# A nanobody for a Thomasclavelia LysR protein

The target is a LysR substrate-binding domain-containing protein from Thomasclavelia.

Target sequence: MELGIIHTLSSQYIPDTIRGYLQQYPQTEFKIQTDKTENIIKGLKEHKYDIGFCGKIIAPELVFIPVLYQEFVAVVPPDHELANKQEISLEELVNYDLVGYLDDLVIAQTVKEIFAEHKLEPRYISKQENELLIGGMINQGFGVGIAANTSFLKEFDLKVISLKLKKDYRVIYLVYNKVDYISVAAENFINYIAINKINL

Starting nanobody, numbered sequentially along the chain: QVQLQESGGGLVQAGGSLRLSCAASGTTGGIYIMGWYRQAPGKQREWVAGITSTGLTNYADFVKGRFTISRDNAKNTVFLQMNSLKPEDTAVYYCNRKDLDLEDEPEPWGKGTQVTVSS

The predicted pose of the binder on its target:
């Protein structure tokens, strides 16, 4: 079974889900590749992947099932003046130079919309592919950030601070092509996730 | 449009059993979940049990070991066997079908079937 996943899922969600699934379907083999959402969507249309786990890009032939909600958090060095706060506003955060996501990522568009809703203009000094790289740049003192709250941030001695947001999360989807043949293995995996991993 | 008809409710004493039925019509194949939900007066509707198009089942914690969901593939019918009933199981029970390939297209809720458990 060919999976395309965004990098943020590689440390926990995907391994945990596969462990549970293999208890019922022990003969299943997985080939897993990480990529950005745009390439996963393309791979689903081109039959490179059986199933994708990514953000949403409108595509009529694909089904998008919400499977994970990731909180957005502020990330600062441990000696930063914000480090002792329990919660901060975006208005407080934008006073600093930011490390953010590459502009072509779906999560970057979500963050851009969050700042625009608050009528704020962030000043980015660095843009990175994922939370591990964002955390690494912040840990070296390049700035502060807004990022998805993932286990990758724990790689560093950073302070994770709650953000006062109207909508403080992004959505990750299970994605498959409904127009084409779906293998028995892929159907079993989709059904497993639907009954065990999605709030019903 | 898919039509769902719940039946098998009634009045039963605590510790008793009931079997609910959900007959579906107008359905097609595909990837779906059939589920039972319940709603007591003044409370939110809550999920009870589900069965997938491939026969996988799951249950809410408050019914595990007491309720069993099953289906009759030939009749397009889903059943909920309810054993060891408690007064807190008193509610209107609804069935619902969620087609996973029809994004954001919830099925309308039917009238449901009343289950009343006396102490």

Every complex here is a computed model, and every binding outcome is a prediction drawn from it, not a measurement.

## CDR2 and the target helix

What does L56I do in the binder's CDR2, where Leu56 rests against the target's Asn191 and Tyr192? By the model, the nanobody becomes more likely to bind, and this is the new parent sequence. Ile56 keeps both contacts and adds target Tyr25 and Asn188. Binder Ser53 and Thr54 gain hydrogen bonds, although Thr52 loses one and Glu103 loses a salt bridge. Branching closer to the backbone may seat the loop better on the helix.

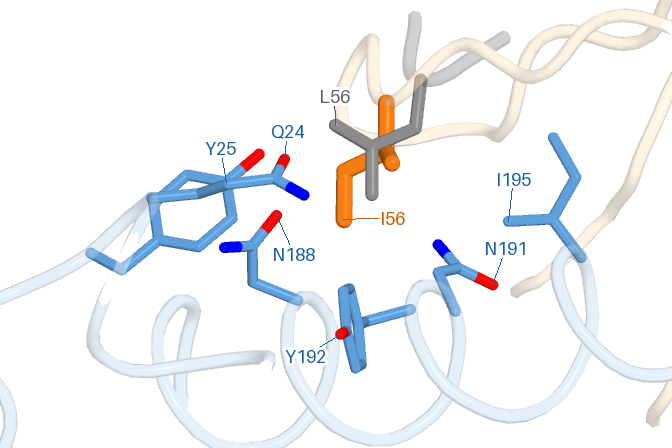
L56I, with the old side chain in gray, the new one in orange, and target residues including Tyr25, Asn188, Asn191 and Tyr192 in blue. These views use one predicted model apiece and draw its polar contacts as dashes; the description keeps to bonds found in a majority of the models.

Next door, binder Thr57 only grazes target Ile195. Does T57V, which trades a hydroxyl for a methyl, matter? Predicted binding is about as likely as before, so the parent stays. Valine also just brushes Ile195, probably too lightly for its greasier surface to count.

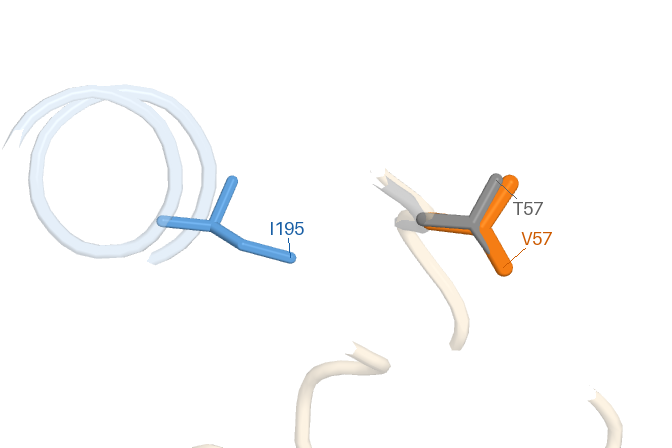
T57V beside target Ile195.

Binder Thr52 lies against target Asn191 and Ile195. How does T52Y fare? The model finds this variant far less likely to bind and cannot place it reliably. A plausible reading is that the ring is too large for the space between loop and helix.

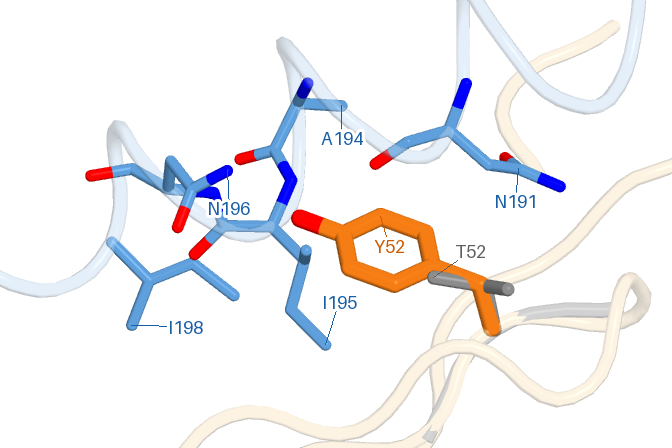
T52Y laid onto the parent's pose, near target Asn191, Ala194 and Ile195.

## The CDR1 and CDR3 loops

In CDR1, binder Ile33 meets a hydrophobic patch of target Ala194, Ile195 and Ile198. What comes of I33L? Binding becomes much less likely in the model, and no dependable arrangement emerges. The two residues are isomers, which suggests that shape matters here beyond hydrophobicity.

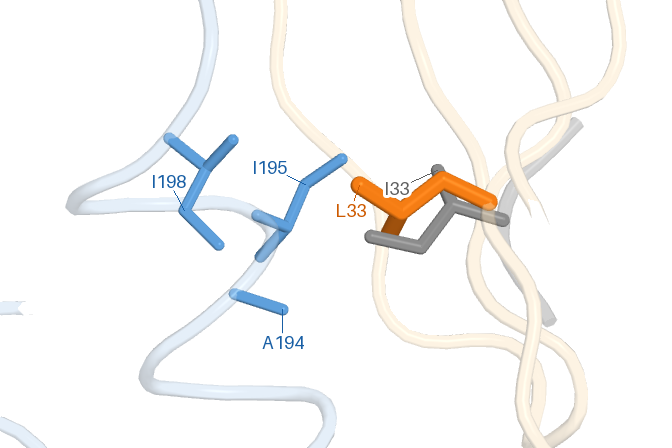
I33L with target Ala194, Ile195 and Ile198.

In the parent sequence, CDR3's Glu103 touches target Val63 and hydrogen-bonds to the backbone of target Phe64. What happens with E103P? The design is more likely to bind, by the model, and the replacement is carried forward. Pro103 makes no lasting target contact, so contacts do not explain the gain. Proline may restrict the loop to a useful shape.

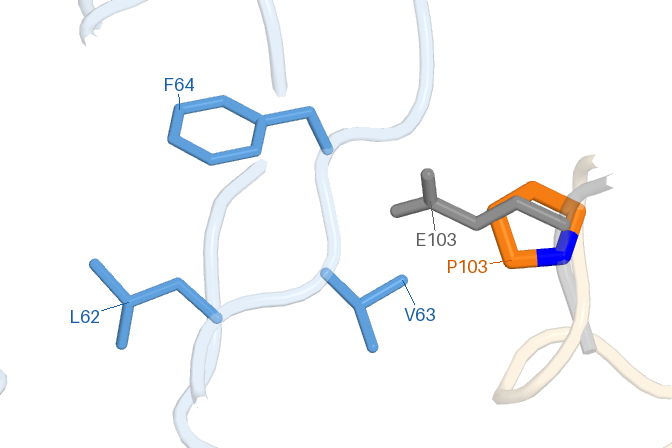
E103P near target Leu62, Val63 and Phe64.

Binder Gly30, in CDR1, skims target Glu187. What does adding a methyl group through G30A do? It leaves the nanobody far less likely to bind, with no trustworthy modelled pose. Glycine can adopt backbone angles that other residues resist, and this loop may depend on them.

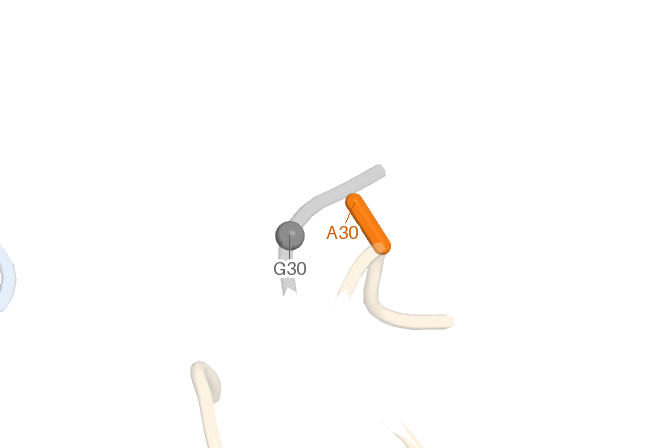
G30A, with no target residue close enough to draw.

And G30L, which puts a longer hydrophobic side chain at that same glancing contact with target Glu187? Predicted binding is again far less likely, and the placement is uncertain. That small and large side chains fare alike points toward a need for glycine itself.

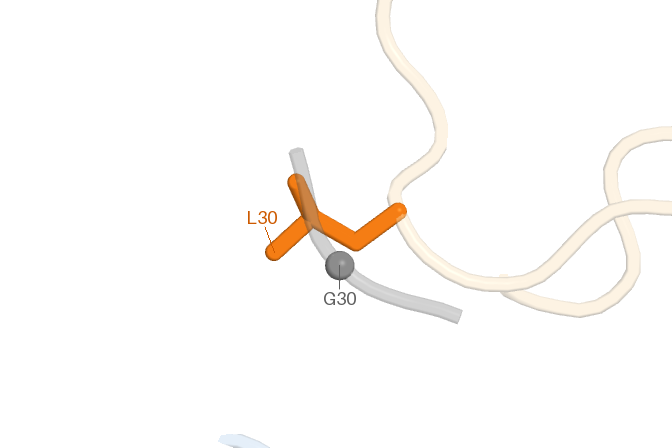
G30L, with no target residue within drawing range.

Back in CDR3, binder Asp101 hydrogen-bonds to target Tyr176. How does the model judge D101W? It rates the variant much less likely to bind and settles on no clear complex. The bulky indole probably cannot reproduce the small carboxylate's polar contact.

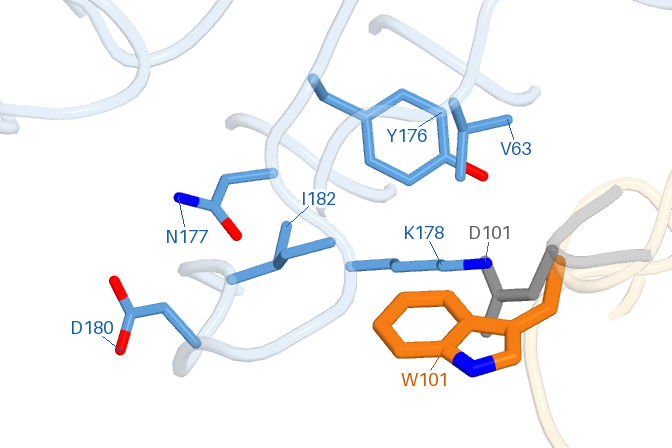
D101W among target residues including Tyr176, Lys178 and Ile182.

## Along CDR2

Binder Tyr59 has only a faint contact with target Asn199. Does Y59P change anything? The modelled chance of binding hardly moves, and the parent is kept. Pro59 has no persistent target contact, while binder Asn58 shifts its hydrogen bond from target Asn196 to the backbone of Ile195. That may be a roughly even exchange.

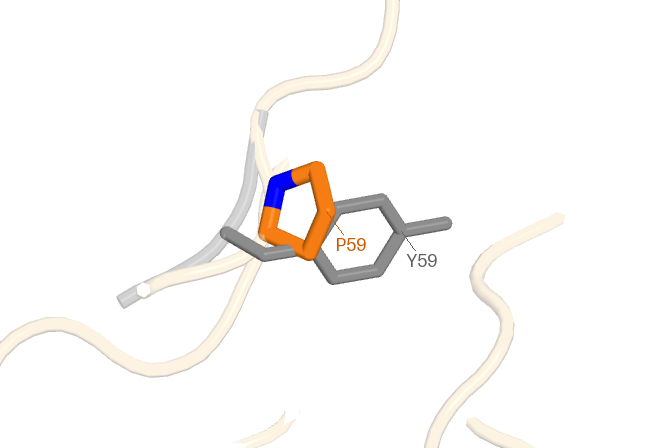
Y59P, with no target residue near enough to show.

Binder Thr54 sits against target Glu187 and Asn188 and hydrogen-bonds to Asn188 and Asn191. Where does T54H lead? To a design far less likely to bind, by the model, and one without a well-defined pose. Histidine can form hydrogen bonds too, but its ring likely cannot match threonine's compact geometry.

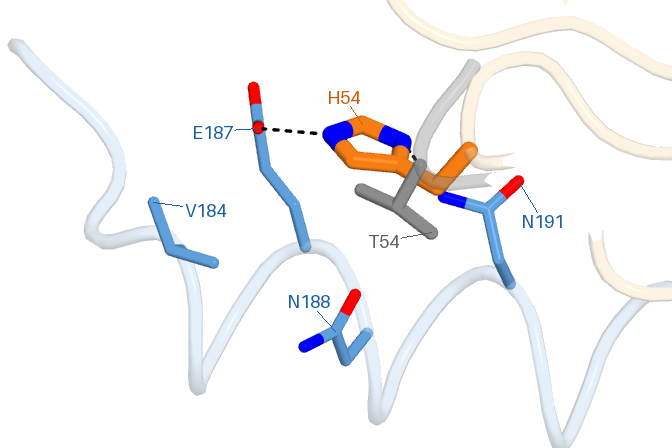
T54H facing target Val184, Glu187, Asn188 and Asn191.

What about T54D, which puts a smaller, charged group into the same hydrogen-bond network? This step also makes predicted binding far less likely and yields no reliable structure. Aspartate lacks the hydroxyl donor and may be repelled by target Glu187. Both replacements suggest that polarity alone is not enough.

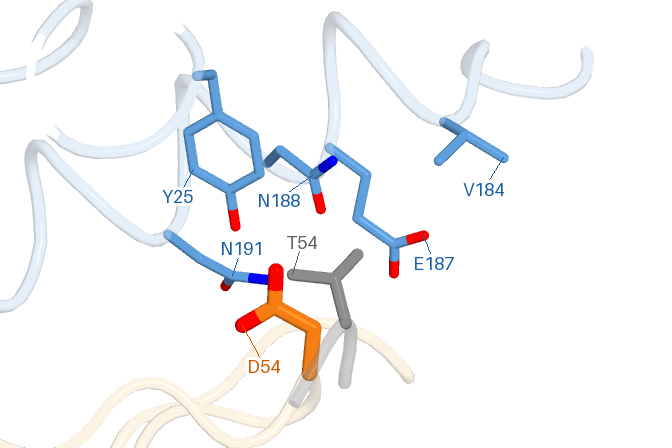
T54D with target residues including Glu187, Asn188 and Asn191.

## The CDR3 leucines

Binder Leu102 has no stable contact with the target. What is the effect of L102R? In the model, the nanobody is much less likely to bind. Arg102 finds no regular partner either, but binder Ile33 and Trp47 both lose contact with target Ile198, and Trp47 shifts from target Asn199 to Leu200. The effect seems indirect, perhaps passed along through an altered CDR3 shape.

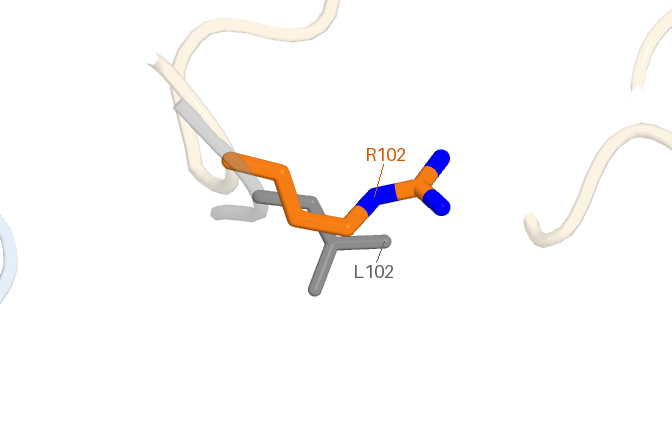
L102R, with no target residue close enough to appear.

Binder Leu100 leans on Ile65 in a target strand. What follows from shortening it with L100A? The predicted likelihood of binding drops sharply, and the complex is left unresolved. Alanine is presumably too short to cover this hydrophobic spot.

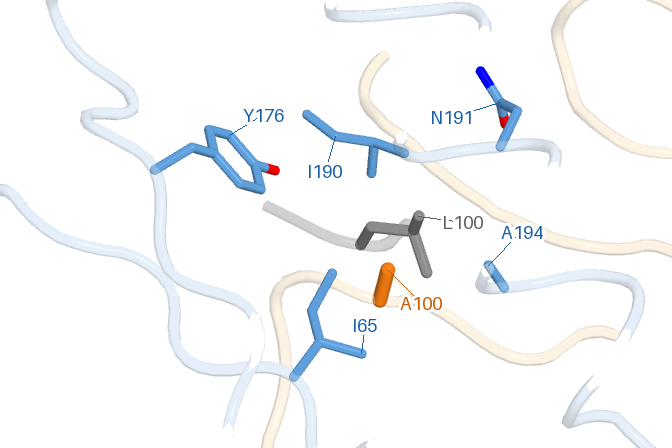
L100A near target Ile65, Tyr176, Ile190 and Ala194.

## The helix face and its hydrophobic edge

In CDR2, binder Asn58 touches target Ile195 and Asn199 and hydrogen-bonds to Asn196. How does N58K compare? The model makes it more likely to bind, so Lys58 joins the parent sequence. It lies against target Ile195 and Asn196 and hydrogen-bonds to the Asn196 backbone. Lysine may suit the end of this helix, offering a hydrocarbon stem for packing and an amine for an exposed carbonyl.

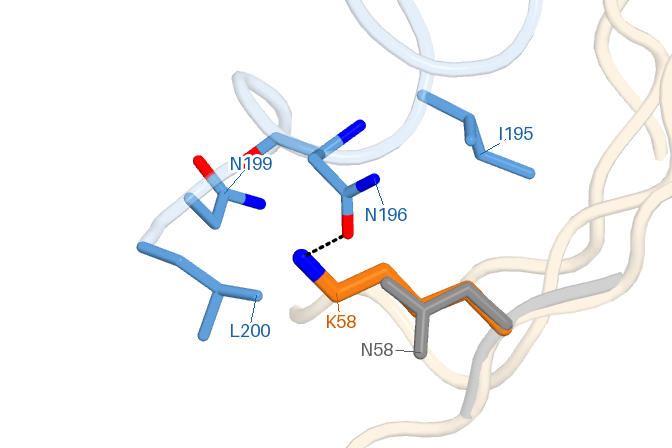
N58K beside target Ile195, Asn196, Asn199 and Leu200.

With binder Lys58 now supplying both packing and a backbone hydrogen bond, what does K58H do? The variant is less likely to bind, by the model, and lysine stays. His58 still touches target Ile195 and Asn196 but lacks the hydrogen bond, which probably accounts for the difference.

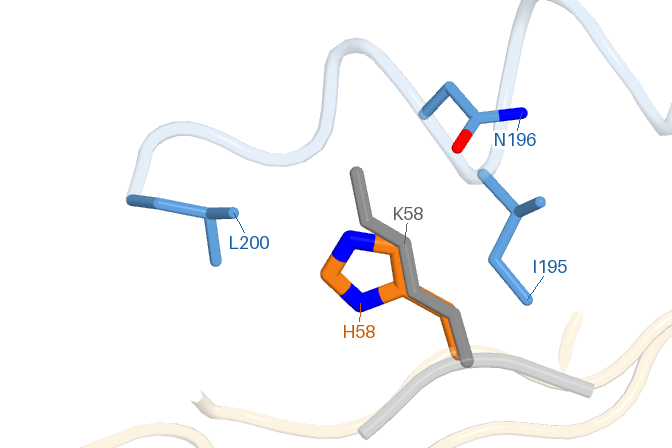
K58H beside target Ile195, Asn196 and Leu200.

Binder Ile56 contacts target Tyr25, Asn188, Asn191 and Tyr192. Does removing one carbon with I56V register? It does: modelled binding becomes far less likely. Val56 only brushes target Tyr25, Asn188 and Ile195. Taken with the original leucine, this suggests that the site needs both isoleucine's branching and its reach.

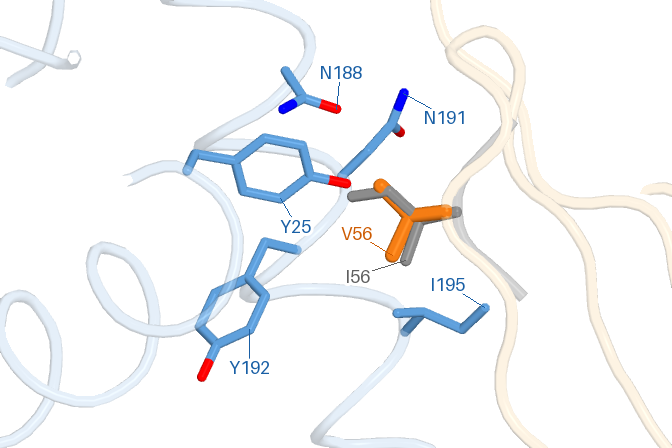
I56V among target Tyr25, Asn188, Asn191, Tyr192 and Ile195.

In the current parent, Leu100 rests on target Ile65 and Ala194. What does an aromatic ring, through L100Y, bring? The prediction is that binding is about equally likely, so leucine remains. Tyr100 covers the same two residues, while binder Asp101 loses a backbone hydrogen bond to target Tyr176. Given the alanine result, sufficient hydrophobic bulk appears to matter more than exact shape.

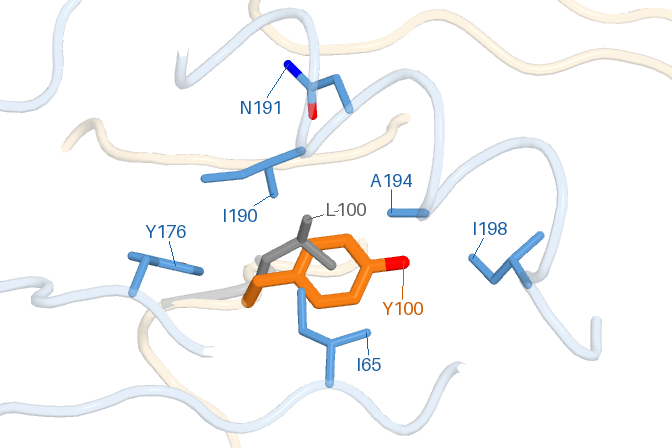
L100Y with target residues including Ile65, Tyr176 and Ala194.

Binder Ile33 still sits on target Ala194, Ile195 and Ile198. How does I33R turn out? The design is far less likely to bind, and the model offers no convincing placement. A long, charged side chain probably suits neither the shape nor the chemistry of this nonpolar patch.

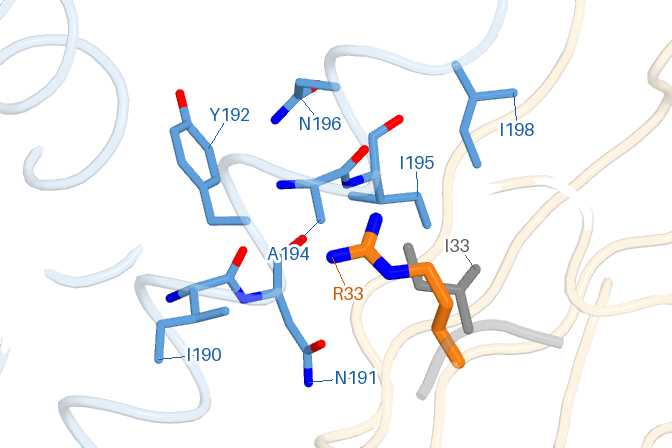
I33R laid onto the parent's pose, near target Ala194, Ile195 and Ile198.

## The whole interface

The best design combines L56I, E103P and N58K. By the model, it is far more likely to bind than the starting nanobody, and its interface is predicted with confidence.

Final sequence: QVQLQESGGGLVQAGGSLRLSCAASGTTGGIYIMGWYRQAPGKQREWVAGITSTGITKYADFVKGRFTISRDNAKNTVFLQMNSLKPEDTAVYYCNRKDLDLPDEPEPWGKGTQVTVSS

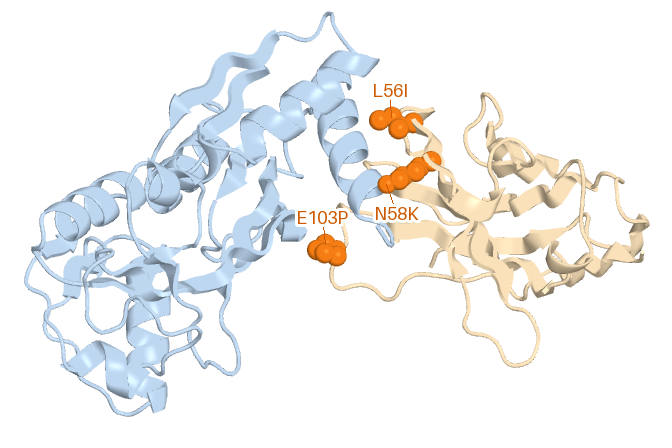
The final complex, with the target in pale blue, the binder in pale orange and the side chains changed from the start as orange spheres.

The predictions favor a binder that covers the target from Glu187 to Ile198 with closely fitted side chains. Small hydroxyl-bearing residues suit binder positions 52 to 54: Thr52 provides packing, while Ser53 and Thr54 together hydrogen-bond to target Glu187, Asn188 and Asn191. Binder Ile31, Ile33, Ile56 and framework Trp47 supply hydrophobic contact, with isoleucine preferred even over close relatives at 33 and 56. At binder position 58, the model favors a lysine that reaches the target backbone.

In CDR3, the predictions favor a large hydrophobic or aromatic residue at 100, aspartate at 101 beside target Tyr176, and proline at 103. They argue against rings at binder positions 52 and 54, charge at 33 or 54, and shorter side chains at 56 or 100. They also favor keeping binder Gly30 and Leu102, which seem to support the interface while making little or no contact with the target.